A binder for low molecular weight phosphotyrosine protein phosphatase faces a mixed chemical problem. The site combines loops bearing tyrosines and acidic residues with a helix that carries both positive and negative charges. A partner must cover aromatic rings while compensating nearby polar groups for the water they lose.

Target sequence: MAAGEVKSVLFVCLGNICRSPIAEAVFRKLVTDEKVENKWRIDSAATSTYEIGNPPDYRGQTCMKKHGITMNHIARQVTKDDFQTFDYILCMDESNLRDLKRKSNQVKDCKAKIELLGAYDPQKQLIIEDPYYGNEKDFETVYEQCVRCCKAFLEKPH

The starting design is a helical minibinder of 83 residues: GAREVIREALEVIRAAIFDGELDEEKIREYKARLLAEAPGASLSLDDLARDALHLLDALERGTLKDPEDARELYEDIKERVNR

Computed backbone of the complex, before any changes:
Amino acid sequence: MAAGEVKSVLFVCLGNICRSPIAEAVFRKLVTDEKVENKWRIDSAATSTYEIGNPPDYRGQTCMKKHGITMNHIARQVTKDDFQTFDYILCMDESNLRDLKRKSNQVKDCKAKIELLGAYDPQKQLIIEDPYYGNEKDFETVYEQCVRCCKAFLEKPH
Amino acid sequence: GAREVIREALEVIRAAIFDGELDEEKIREYKARLLAEAPGASLSLDDLARDALHLLDALERGTLKDPEDARELYEDIKERVNR
């Protein structure tokens, strides 16, 4: 039933350097390991302009290298086209959700289901907290949350 | 408390966004004060302080590149702090 149909997911956080690039990289690895990477369009973006043009935070890069997962991204802001072309927009916290809902209301024909990524967590850790003002352990927590959530998201029917 | 620090920070943010009056010393002061308050137990207060802190940081770094988006972020924080 999935044959020929490509699904799309956009991971979103405030700056697109700490959380959403980790979620994107984790999900890309999961679909690659399951040999379904050609059935998914995967990207990440920011609600804000704060980090546009920057690579992921070095602490997150270090975390992902430790777990053997490739993470390559340059921060960009969500666009009106994103709301019209992605099936799912999955964000990290309540501030992201408020910003996305406000932006989506300015877009005609919003296609995307806008949800918290943490809603998929089997451990019920709903919020993936912003690690920017934290330390390396906070990035590890983000990684662990993203693994659990992305696995559960991928397992549900699409 | 934390709400009053956020309200004071909003005045600095407002001047920068609406009047173009960037007070770097005040920005640094309120970033420091909000960081001292930010290990909040309450999600809404912690979330609100964090939003204000990020906005102050973006002002300091010159990364508020969309004036409309900046104004909307300011108004969102202002509404929530006065709720």

All structures and effects on binding described here are computed rather than measured, so they may be mistaken. Each mutant is made from, and compared with, the incumbent, meaning the best design so far.

## Mutant 1

What does L73H, in the binder's fourth helix, do to binding?

Prediction: Predicted affinity rises sharply, and this mutant becomes the incumbent. Leucine rests against target Y50, whereas histidine lies against target S48 and hydrogen bonds to target D99. A compact polar ring probably suits these surroundings better than a hydrocarbon side chain.

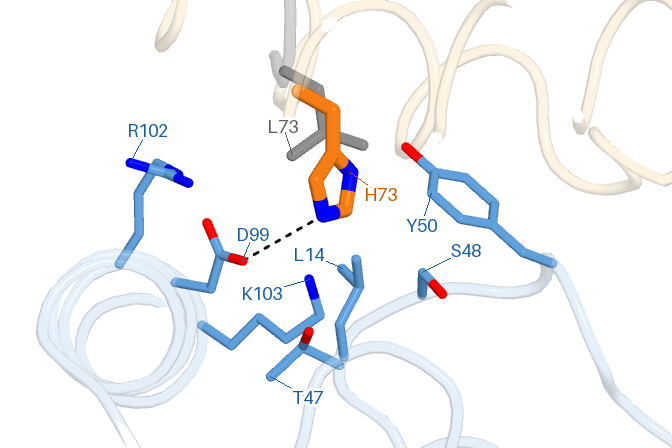
L73H near target S48, Y50 and D99, with the old side chain gray, the new one orange and target residues blue. Only one of the repeated predictions is pictured each time, with dashes for its possible hydrogen bonds; the text goes by what most predictions agree on, which may be fewer bonds.

## Mutant 2

How does the binder fare with L43I/T63L, in helix 3 and the following loop?

Prediction: Predicted binding is weaker, so the incumbent stays. Binder position 43 loses a glancing contact with target E129. Leucine at 63 still meets target Y50 but gives up threonine's hydrogen bonds to target T49 and the Y50 backbone. The larger side chain may fit this loop poorly, though either mutation could be responsible.

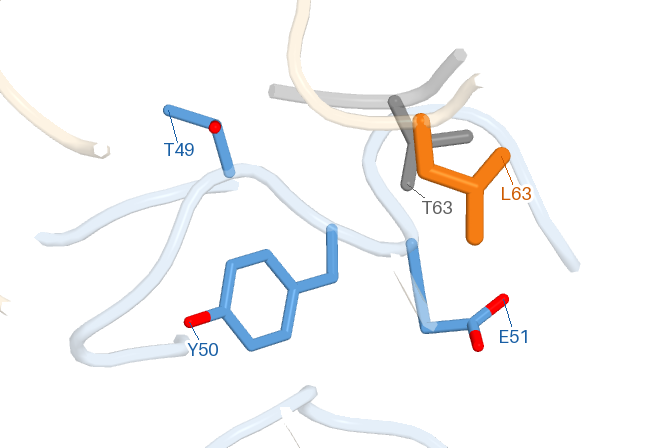
T63L beside target T49, Y50 and E51.

## Mutant 3

What follows from A38L/H54R, in helices 2 and 3?

Prediction: The pair is predicted to be neutral and is not kept. Neither residue at binder position 38 contacts the target steadily. Arginine at 54 retains histidine's packing against target L14, Y50, Y132 and Y133, and replaces a hydrogen bond to target D130 with salt bridges to D130 and E51. The cost of desolvating a charge may offset these attractions.

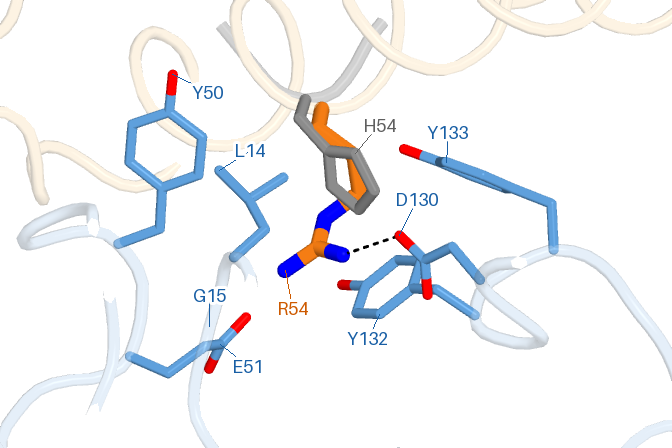
H54R among target L14, Y50, E51, D130, Y132 and Y133.

## Mutant 4

How does D47T/R50K, within helix 3, compare with the incumbent?

Prediction: Predicted binding is stronger, and both mutations are carried forward. Threonine at 47 grazes target S95 and E129, where aspartate has no steady contact. Lysine at 50 keeps arginine's packing against target D130 and Y133, but trades a salt bridge with target E129 for a hydrogen bond to the D130 backbone. Removing a negative charge near this acidic loop may help, although the two effects cannot be separated.

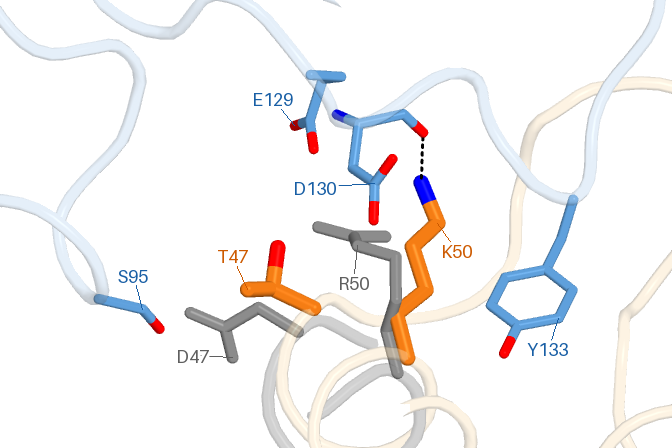
D47T/R50K with target S95, E129, D130 and Y133.

## Mutant 5

What is the effect of A58F/H73M, in helices 3 and 4?

Prediction: Predicted affinity falls steeply, and the incumbent stands. Phenylalanine at 58 touches target Y50, as alanine does. Methionine at 73 leaves histidine's partner, target S48, for target L14 and Y50, while binder H54 loses its contact with that tyrosine. The result fits a preference for polarity at 73, but crowding by phenylalanine could also contribute.

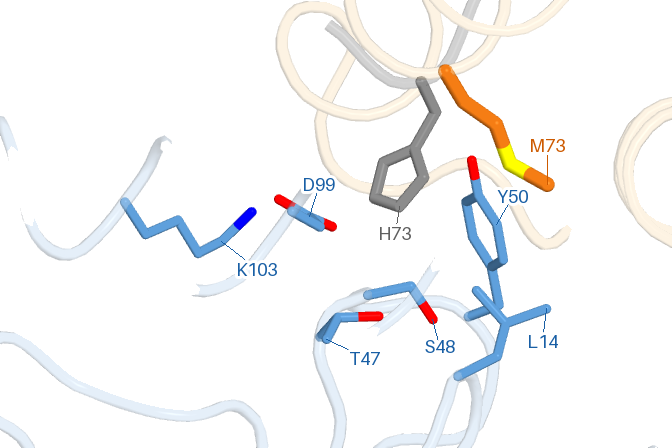
H73M near target L14, S48, Y50 and D99.

## Mutant 6

What happens with L55H, in helix 3?

Prediction: This mutation is predicted to be deleterious and is dropped. Leucine sits against target Y50, which histidine only brushes. Nonpolar cover for the tyrosine ring appears to matter here, and a restored hydrogen bond from binder H73 to target D99 does not make up the loss.

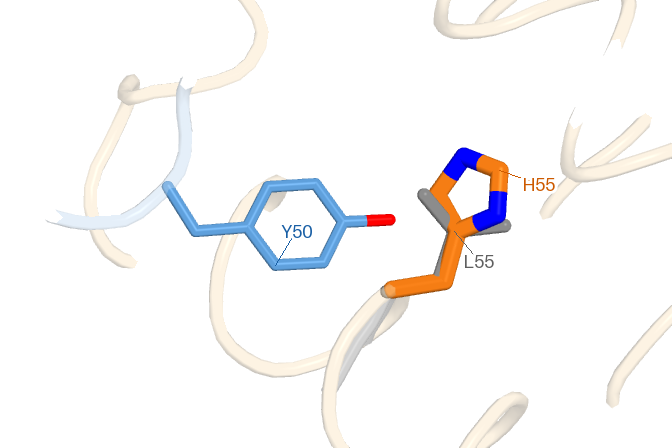
L55H next to target Y50.

## Mutant 7

Does L35M/D76A, in helices 2 and 4, alter binding?

Prediction: Predicted affinity hardly moves, so the incumbent remains. Methionine at 35 takes over leucine's contact with target Y133. Alanine at 76 gives up a salt bridge to target R98 but also removes a negative charge near target D99. The lost attraction and the relieved repulsion may roughly cancel.

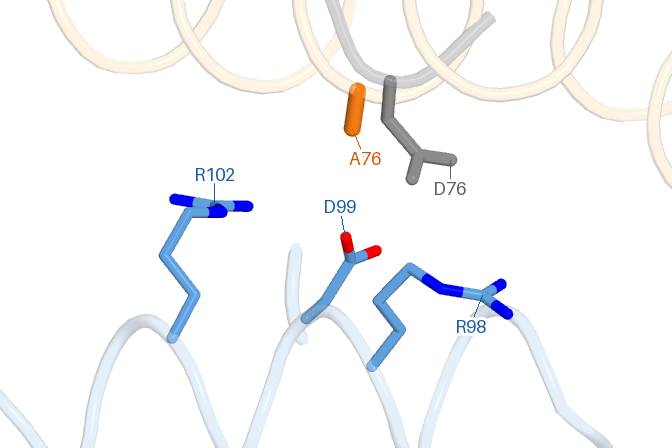
D76A facing target R98, D99 and R102.

## Mutant 8

Where does L64K/H73I, in the binder's loop and helix 4, leave the design?

Prediction: Predicted binding is far weaker, and neither mutation is kept. In the incumbent, binder L64 lies against target Y50 and binder H73 against target S48. The mutant cannot be placed reliably on the target, so there are no new contacts to interpret. Putting charge at a nonpolar contact and hydrocarbon at a polar one could each be costly.

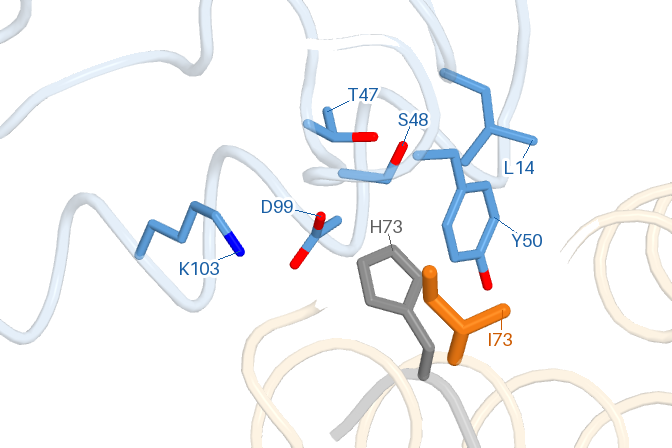
H73I with target T47, S48, Y50 and D99.

## Mutant 9

How does binding respond to D51G, in helix 3?

Prediction: Predicted affinity falls, and aspartate stays. It hydrogen bonds to target S95, whereas glycine makes no lasting contact. Binder K50 also loses its bond to the target D130 backbone, and binder L55 parts from target Y50. The missing hydrogen bond and glycine's tendency to loosen helices are both plausible causes.

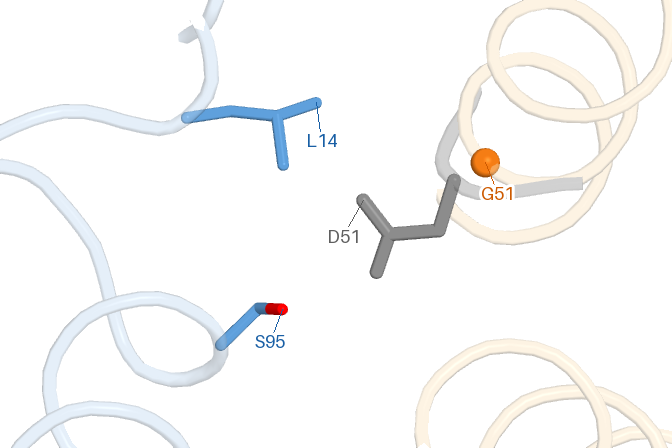
D51G near target L14 and S95.

## Mutant 10

What comes of A38L/D46R, in helices 2 and 3?

Prediction: The pair is predicted to be beneficial, giving a new incumbent. Neither original residue contacts the target steadily. Arginine at 46 forms a salt bridge with target E129, while leucine at 38 just reaches target Y133. Binder K50 also pairs with target E129, and binder L43 settles against target I127. Better charge matching is a likely explanation, though neither mutation is tested alone.

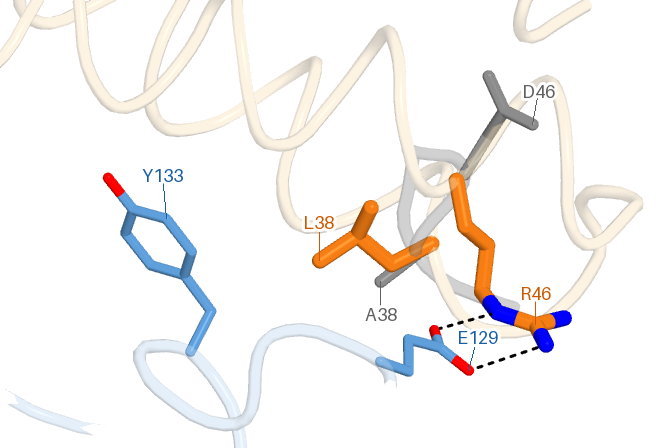
A38L/D46R with target E129 and Y133.

## Mutant 11

What does A58L/T63A, in helix 3 and the following loop, do?

Prediction: Predicted binding is about the same, and the incumbent is retained. Leucine at 58 preserves the contact with target Y50. Alanine at 63 loses threonine's packing and hydrogen bonds at target T49 and Y50, while binder K65 exchanges target T49 for the backbone of target I52. The threonine's bonds therefore seem dispensable, perhaps because the loop can find other partners.

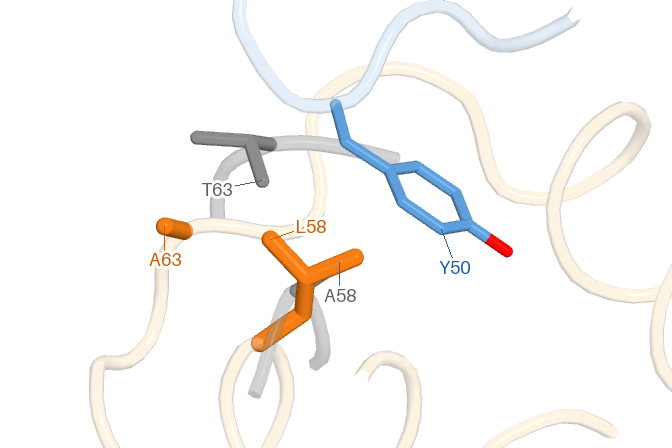
A58L/T63A around target Y50.

## Mutant 12

How does the design fare with T63W/E72W, in the loop and helix 4?

Prediction: The combination is predicted to be deleterious and is set aside. Tryptophan at 63 touches target Y50 without threonine's hydrogen bonds. Tryptophan at 72 removes a like charge near target D99 and spreads over target R98, D99 and R102, while binder D76 loses its packing against R98. Bulk at 63 would be a liability shared with the T63L mutant, but either ring could be at fault.

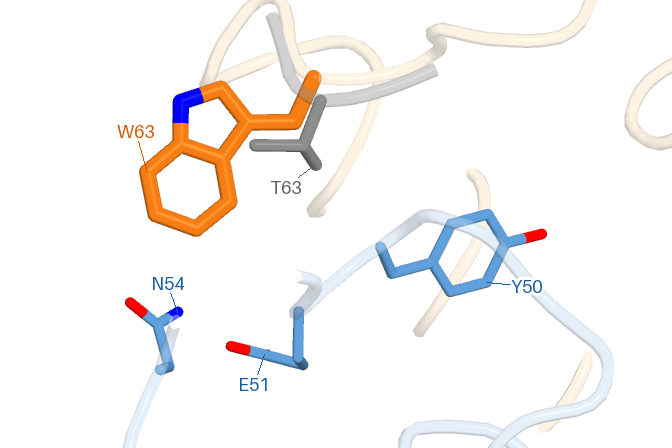
T63W beside target Y50, E51 and N54.

## Mutant 13

What is the effect of L35W/R80S, in helices 2 and 4?

Prediction: Predicted affinity is essentially unchanged, so neither mutation is adopted. Tryptophan at 35 meets target Y133, as leucine does. Serine at 80 gives up arginine's contacts with target S95, but hydrogen bonds to target R98 instead of holding a positive charge beside it. These gains and losses may balance.

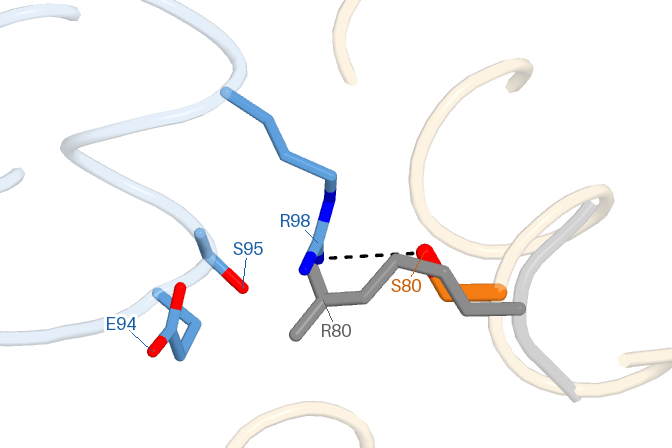
R80S near target E94, S95 and R98.

## Mutant 14

How does R46A/H73R, in helices 3 and 4, compare?

Prediction: Predicted binding is weaker, leaving the incumbent in place. Binder positions 46 and 50 both lose their salt bridges to target E129. Histidine at 73 rests on target T47; arginine bonds to that residue's backbone, touches target S48 and pairs with target D99, but approaches positively charged target K103. The lost bridges, the new repulsion or both may outweigh the gains.

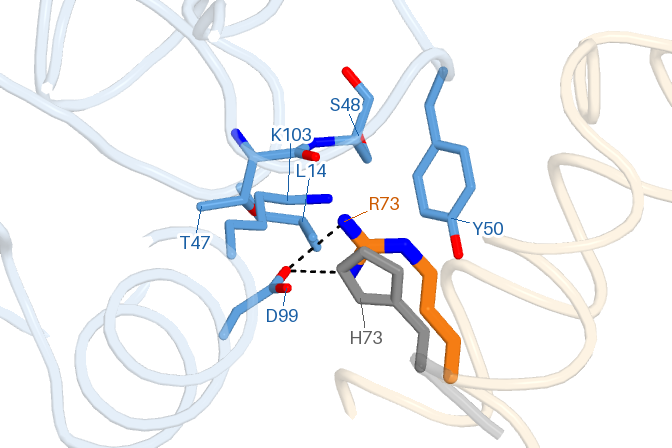
H73R among target T47, S48, D99 and K103.

## Mutant 15

What follows from K65R/D76E, in the loop and helix 4?

Prediction: These mutations are predicted to be neutral together and are not kept. Lysine at 65 contacts target T49, while arginine hydrogen bonds to the target backbone at T49, Y50 and I52. Glutamate at 76 preserves aspartate's salt bridges to target R98 and R102. Both charges are conserved, and the extra bonds bring no evident advantage.

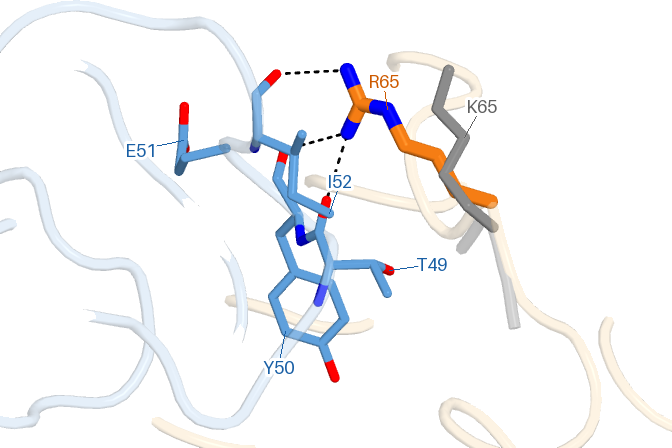
K65R alongside target T49, Y50, E51 and I52.

## What this target wants

The best design carries A38L/D46R/D47T/R50K/L73H, and its predicted binding is far stronger than that of the start.

Final sequence: GAREVIREALEVIRAAIFDGELDEEKIREYKARLLAELPGASLSLRTLAKDALHLLDALERGTLKDPEDAREHYEDIKERVNR

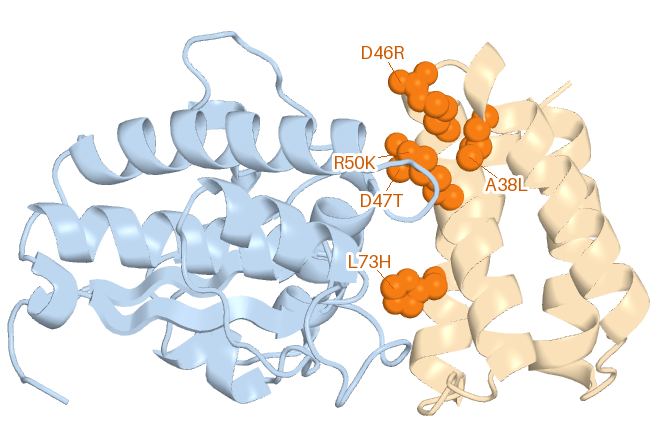
The final complex, with the target pale blue, the binder pale orange and side chains that differ from the start as orange spheres.

The predictions favor an interface built around the target's tyrosines. Binder H54 lies among target L14, Y50, Y132 and Y133 and hydrogen bonds to target D130. Nonpolar binder residues L55, A58 and L64 cover target Y50, while binder L35 and L53 cover target Y133.

Around this core, they favor matched polar groups: histidine at binder position 73 near target T47 and S48, aspartate at 51 for target S95, and positive side chains at 46 and 50, with a neutral one at 47, facing target E129 and D130. Binder positions 35, 76 and 80 appear more tolerant.

The predictions argue against histidine at binder position 55 and glycine at 51, and against hydrophobic side chains at 73. Bulk at 63 and charge at 64 are also suspect, although that evidence comes only from paired mutations. Extra hydrogen bonds or salt bridges do not by themselves ensure higher predicted affinity.